Side-chain replacements in a minibinder against a bacterial YtkA-like domain-containing protein

The binder, an 82-residue miniprotein, covers a mostly β-strand surface of a bacterial YtkA-like domain-containing protein, where leucine, valine and phenylalanine lie among charged residues. All structures and binding outcomes here are computed, and none has been measured.

Target: MYLRSIIAIAGMLVTSCLSPHQTVVTDTGGGTWSESAEIEIPNADTVTPRDLYIVVRYNDSFRDDTLRLTIRTISPDSLVFEESYTLGLPPRRHPAALAEEASVPYRRHVIFPDSGIYRMAFTPAMPVRGVEAIGINQQKSE

Starting binder: MEEISLEEFKELFKKALKRVKSEPVKAFKSDDGNLYGLITKKGDSYPLYLYSAKDPKSMPAPFDEVEDLDEAIELVKEQLER

This is the structural model for those sequences.
């Protein structure tokens, strides 16, 4: 009868290298986008600065070089920051492709001081065709 | 953009400013009056904030932190004039 000591594997805490970035997007509909599109950004880290990029997917129905938006950011305790923002989108490079994606610098060195769920709402200034999705990519600031 | 007094800024954003722990140094207003910038100081650095005039109790939006005041002014200008 073998008595085996339980070897506590002192597991190396493999600190999983958490990705330094997170992307959250929402669909803006299948045709003309005119209503607010909202994303939720869960936040647990209230000290690490982040660089924020607006991510947009758009197809050949989008004929402008800019997208004018109202952007609202809503904190977990319901405080709001709102701004008008003009987003420059590069020309489409792949005319046979269904859609292009753009990642446009929005903010640098932002700290989300509250834990909880932040919400961001994107509303076009005028009805727009050809935008399929919009959202935020965040990366830890270097 | 137009520089405004800290007294004028504090009257406009009295409630929202309570959320900022760093010491106000300089304030600015966009030409259309819809957006304000605040430069603060914390030790050797200058945390930078945006404030929306549409809702004066709105959440201040931090957007950068730099170690040079002239650079801070340029960054605020870039935000208020985009």

Initially, binder Leu35, Leu50, Ser52 and Ala61 surround target Phe81, while binder Met59 rests against target Thr73, Ser75 and Leu79. Below, residues belong to the binder unless marked as the target's.

1. The mutant with valine in place of Leu50 and tryptophan in place of Ser58 looks like a step backward in prediction. Strand residue Leu50 originally meets target Phe81, and loop residue Ser58 grazes target Val80. The mutant cannot be placed reliably, so lost reach and added bulk are only possible causes.

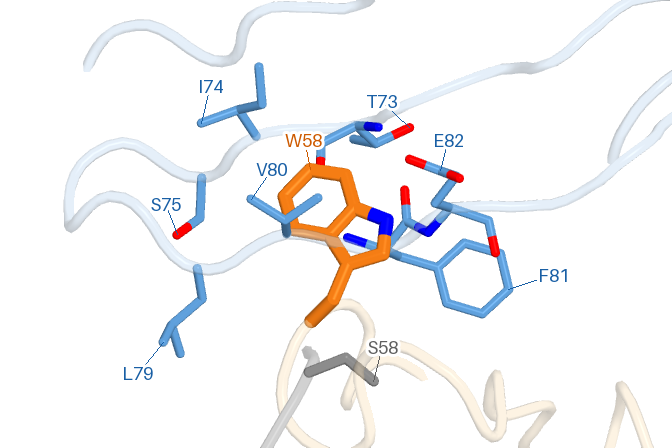
Tryptophan in place of Ser58, overlaid on the earlier pose, with the old side chain gray, the new one orange and target residues, including Val80 and Phe81, blue. The close-ups each come from a single predicted structure, whose polar contacts are dashed; only those that persist from model to model count as bonds in the text.

2. For glutamate in place of Leu50, arginine in place of Lys54, phenylalanine in place of Ser58 and tryptophan in place of Met59, predicted binding worsens. No dependable complex emerges. A charge beside target Phe81 could be costly, as could disturbing the salt bridge from Lys54 to target Glu82.

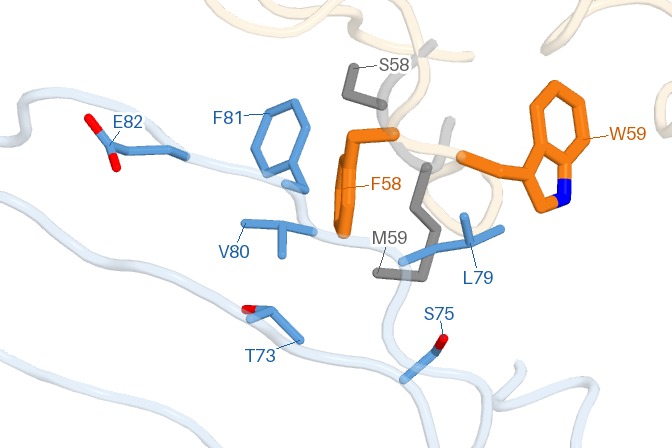
Tryptophan in place of Met59 and phenylalanine in place of Ser58, overlaid on the earlier pose near target Leu79 and Val80.

3. Valine in place of Leu35 and serine in place of Met59: predicted impairment. Both shorten hydrophobic side chains that touch the target, plausibly loosening the fit, though the mutant's position is uncertain. The start remains the best design so far.

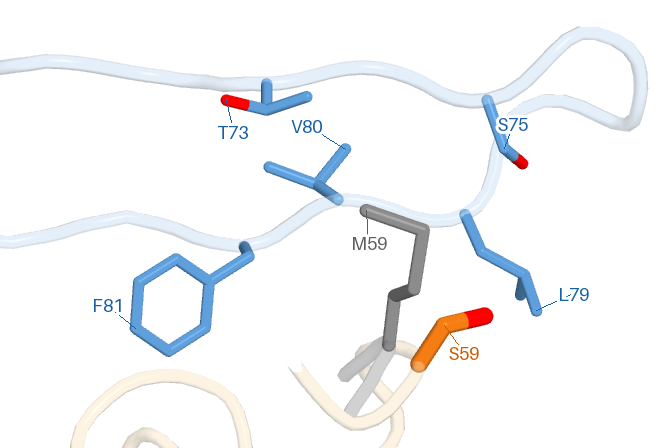
Serine in place of Met59, overlaid on the earlier pose near target Thr73, Ser75 and Leu79.

4. With phenylalanine in place of Tyr51, modelled binding is far better than that of the best design so far. This strand residue only brushes target Phe81, with or without its hydroxyl, so the effect seems indirect. Met59 gains packing against target Val80 and Phe81, and Lys57 forms a backbone hydrogen bond with target Val80. Phe51 is carried forward.

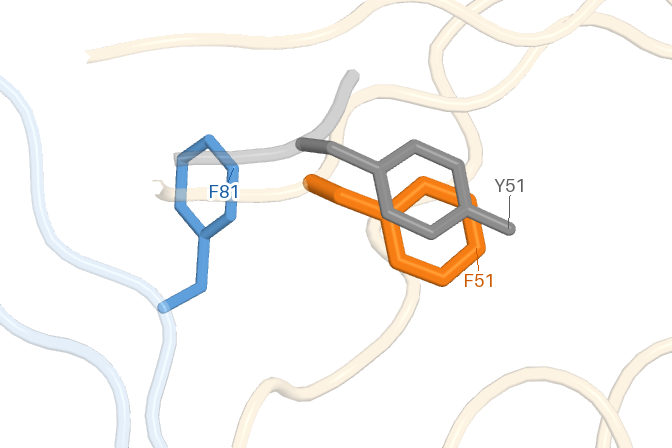
Phenylalanine in place of Tyr51, beside target Phe81.

5. With methionine in place of Arg82, predicted affinity falls. The terminal arginine pairs with target Glu83 and leans on target Tyr85, whereas methionine only skims target Tyr106 and Arg107. Here, losing those contacts apparently outweighs relieving the repulsion from target Arg107.

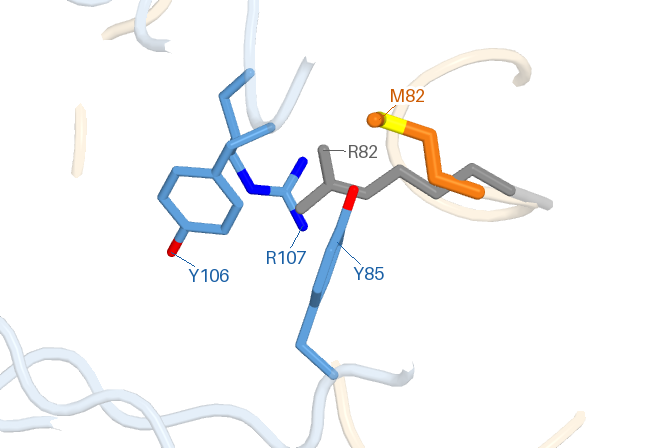
Methionine in place of Arg82, with the old binder overlaid on the new pose, near target Tyr85, Tyr106 and Arg107.

6. The mutant with valine in place of Met59 looks like a large step backward in prediction. Valine keeps the backbone bond to target Val80 and contact with target Leu79, but loses methionine's other packing. Arg19 also loses its salt bridges to target Asp77 and Asp114. A short, branched side chain probably cannot span this patch.

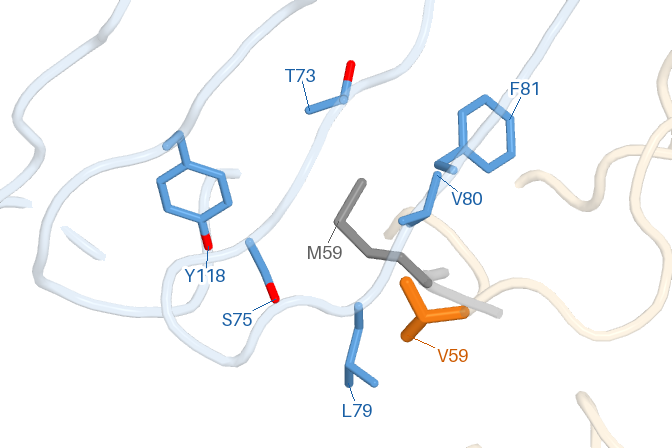
Valine in place of Met59, near target Thr73, Ser75, Leu79 and Phe81.

7. For phenylalanine in place of Met59, isoleucine in place of Phe63, serine in place of Asp64 and glutamine in place of Arg82, computed binding worsens sharply. The replacements remove the flexible methionine and the charges that pair with target Arg108 and Glu83. Without a trustworthy complex, their effects cannot be separated.

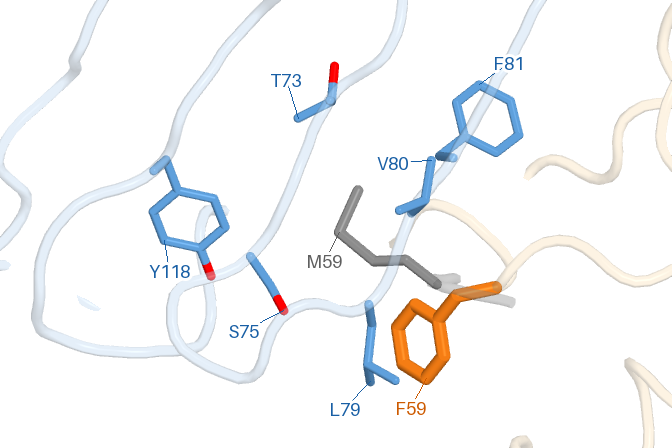
Phenylalanine in place of Met59, near target Thr73, Leu79 and Phe81.

8. Methionine in place of Lys57, leucine in place of Met59, glutamine in place of Phe63 and isoleucine in place of Arg82: severe predicted impairment. The binding arrangement is unresolved. Branched leucine may fit methionine's patch poorly, but any of the replacements could contribute.

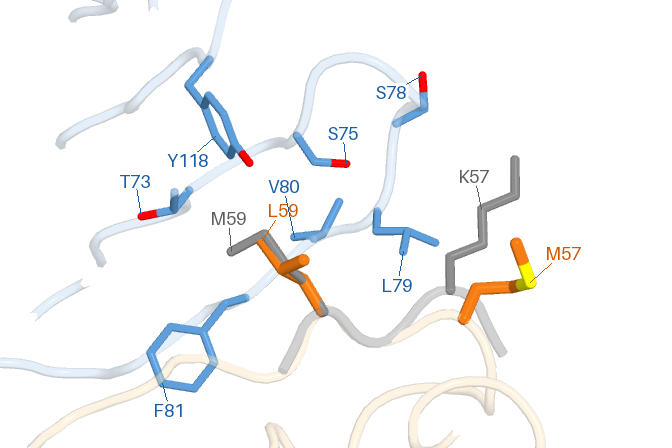
Leucine in place of Met59 and methionine in place of Lys57, near target Leu79, Val80 and Phe81.

9. With serine in place of Asp64, expected binding is far worse than that of the best design so far. This strand aspartate forms a salt bridge with target Arg108, which neutral serine cannot supply. The mutant finds no convincing placement, suggesting that aspartate helps anchor the strand.

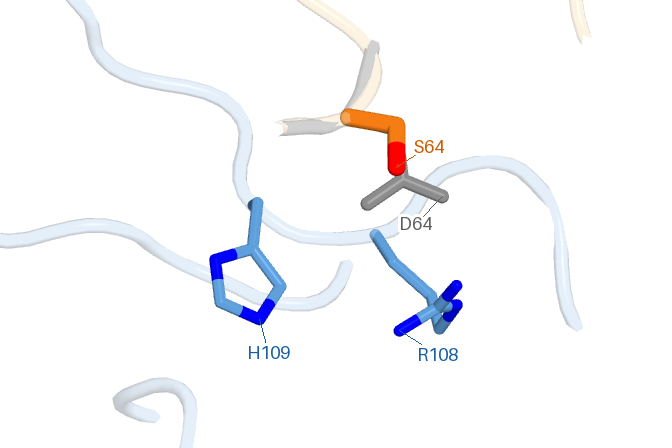
Serine in place of Asp64, overlaid on the earlier pose near target Arg108 and His109.

10. With lysine in place of Arg19 and glutamate in place of Lys57, predicted affinity rises greatly. Helix residue Lys19 keeps the salt bridges to target Asp77 and Asp114, while loop residue Glu57 loses the backbone bond to target Val80. Pro62 trades contact with target Ile111 for target Val110 and Phe112, and its backbone bonds to target Arg107. This rearrangement may explain the gain, and both replacements are carried forward.

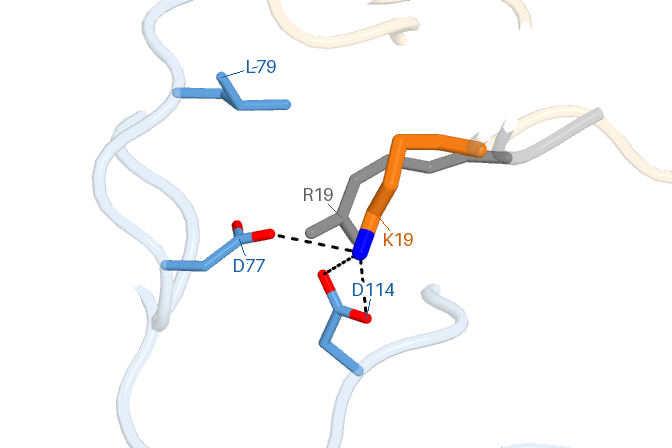
Lysine in place of Arg19, near target Asp77, Leu79 and Asp114.

11. The mutant with glutamine in place of Lys19, isoleucine in place of Phe51, methionine in place of Ser52 and tryptophan in place of Phe63 looks like a major setback in prediction. Its placement is unreliable. Glutamine lacks the charge that pairs with the target's aspartates, and methionine may crowd the spot where Ser52 bonds to the backbone of target Glu82.

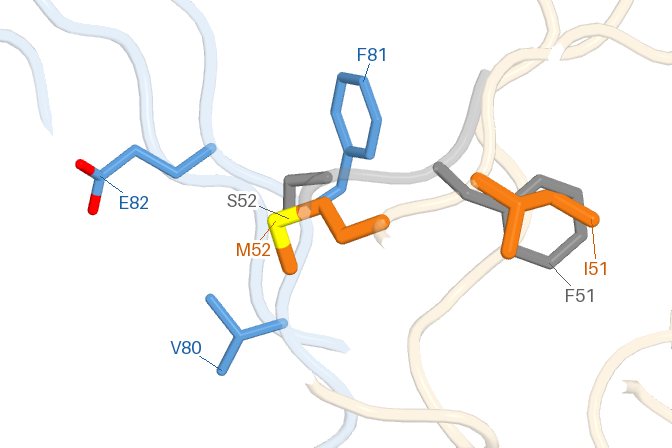
Methionine in place of Ser52 and isoleucine in place of Phe51, near target Val80, Phe81 and Glu82.

12. For arginine in place of Lys19, modelled binding worsens greatly. Arginine still touches target Leu79 but pairs with neither target aspartate, and Lys54 loses its salt bridge to target Glu82. Arginine reaches both aspartates before Glu57 is introduced, so lysine's advantage probably depends on its surroundings.

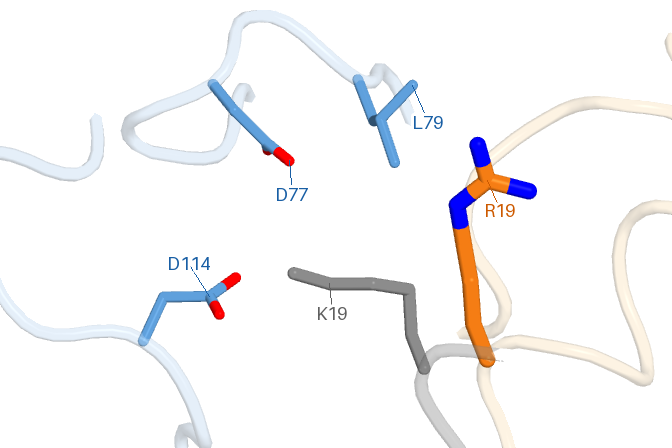
Arginine in place of Lys19, near target Asp77, Leu79 and Asp114.

13. Threonine in place of Asp55 and glutamine in place of Arg82: predicted impairment. Loop residue Asp55 has no steady partner, whereas threonine touches target Val80 and bonds to its backbone. Glutamine, however, gives up arginine's hold on target Glu83, Ser84 and Tyr85, and Pro62 loses contacts with target Arg107 and Phe112. The losses seem to dominate.

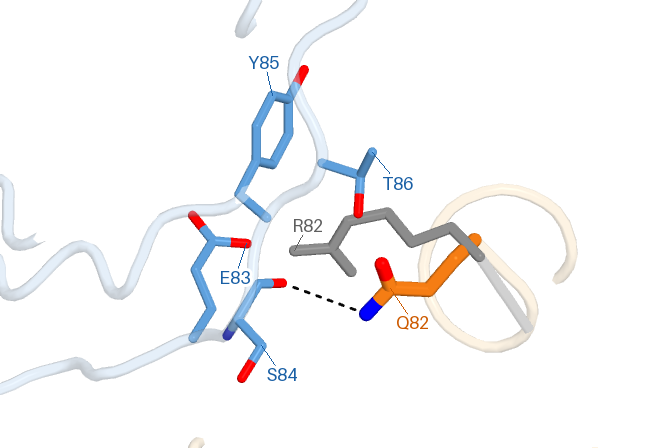
Glutamine in place of Arg82, near target Glu83, Ser84, Tyr85 and Thr86.

14. With only threonine in place of Asp55, computed binding is far worse than that of the best design so far. Threonine again engages target Val80, apparently at the expense of the Lys54 salt bridge to target Glu82 and packing by Pro62 and Asp64. Mutant 13 suffers less, so Gln82 may actually soften this penalty.

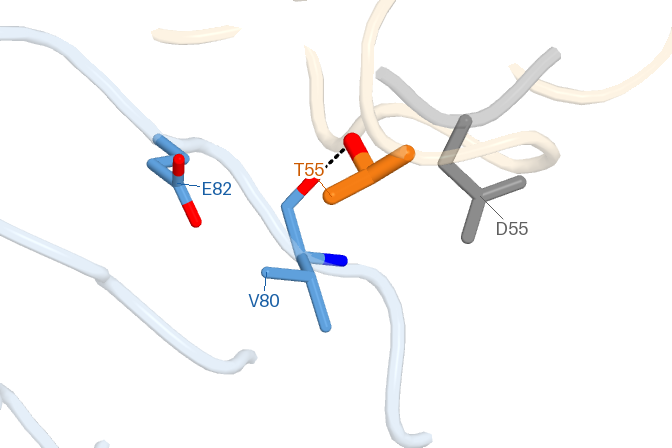
Threonine in place of Asp55, near target Val80 and Glu82.

15. With arginine in place of Lys19, threonine in place of Asp55, isoleucine in place of Ala61 and glutamine in place of Arg82, predicted affinity rises. The binder shifts, and strand residue Ile61 extends alanine's contact with target Phe81 to target Val110. Thr55 bonds to the target backbone at Val80 and Glu82, and Gln82 does so at target Tyr106, while Leu35 leaves target Phe81. Isoleucine's bulk may favor a position that suits the other replacements, but it is not tested alone. All four are carried forward.

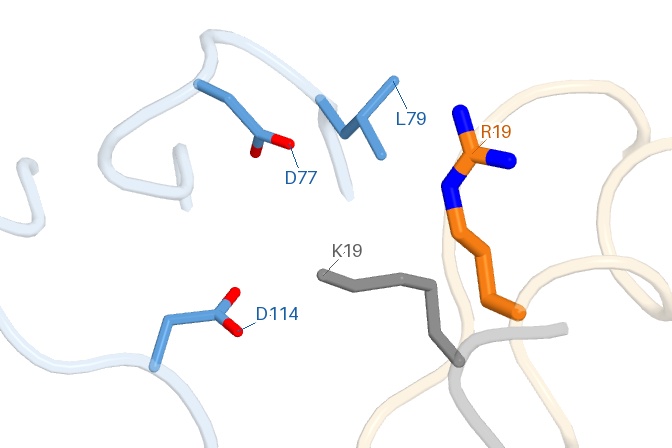
Arginine in place of Lys19, with target Asp77, Leu79 and Asp114.

16. The mutant with methionine in place of Phe51, leucine in place of Ser52, phenylalanine in place of Met59 and methionine in place of Pro62 looks like a large step backward in prediction. Beforehand, Pro62 nestles against target Ile111 and Pro113, while Ser52 and Met59 flank target Phe81. Crowding or lost proline rigidity could be responsible, but no reliable complex shows which.

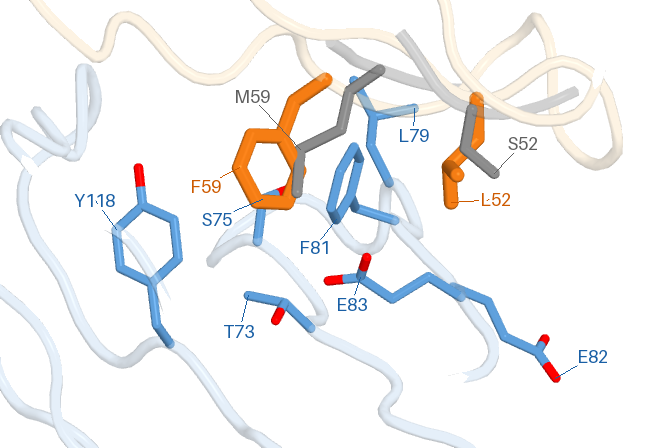
Phenylalanine in place of Met59 and leucine in place of Ser52, near target Leu79, Phe81 and Glu82.

The best design overall is mutant 15, predicted to bind far better than the start, from which it differs by Phe51, Thr55, Glu57, Ile61 and Gln82.

Final binder: MEEISLEEFKELFKKALKRVKSEPVKAFKSDDGNLYGLITKKGDSYPLYLFSAKTPESMPIPFDEVEDLDEAIELVKEQLEQ

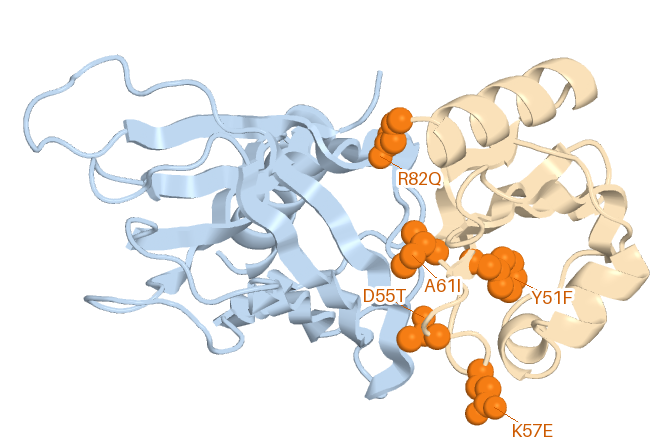
The final complex, with the target pale blue, the binder pale orange and side chains that differ from the start as orange spheres.

The predictions favor hydrophobic cover around target Phe81: Leu50, Ile61 reaching to target Val110, and a long, flexible Met59 extending to target Thr73, Ser75 and Leu79. They prefer phenylalanine to tyrosine at binder position 51. Small polar residues (Ser52, Thr55 and Ser58) bond to the target's strand backbone, while Pro62 and Asp64 pair with the backbone of target Ile111 and His109. Acidic Glu78 and polar Gln79 meet target Arg108 and Arg107.

The predictions disfavor valine at binder position 59 and serine at 64. Less certainly, since the evidence comes from combined replacements, they disfavor aromatic rings at 59, bulk at 52 and charge at 50. Choices at 19, 55 and 82 depend on context: Arg19 and Thr55 each lower predicted binding when introduced alone, and are favored together with Ile61 and Gln82.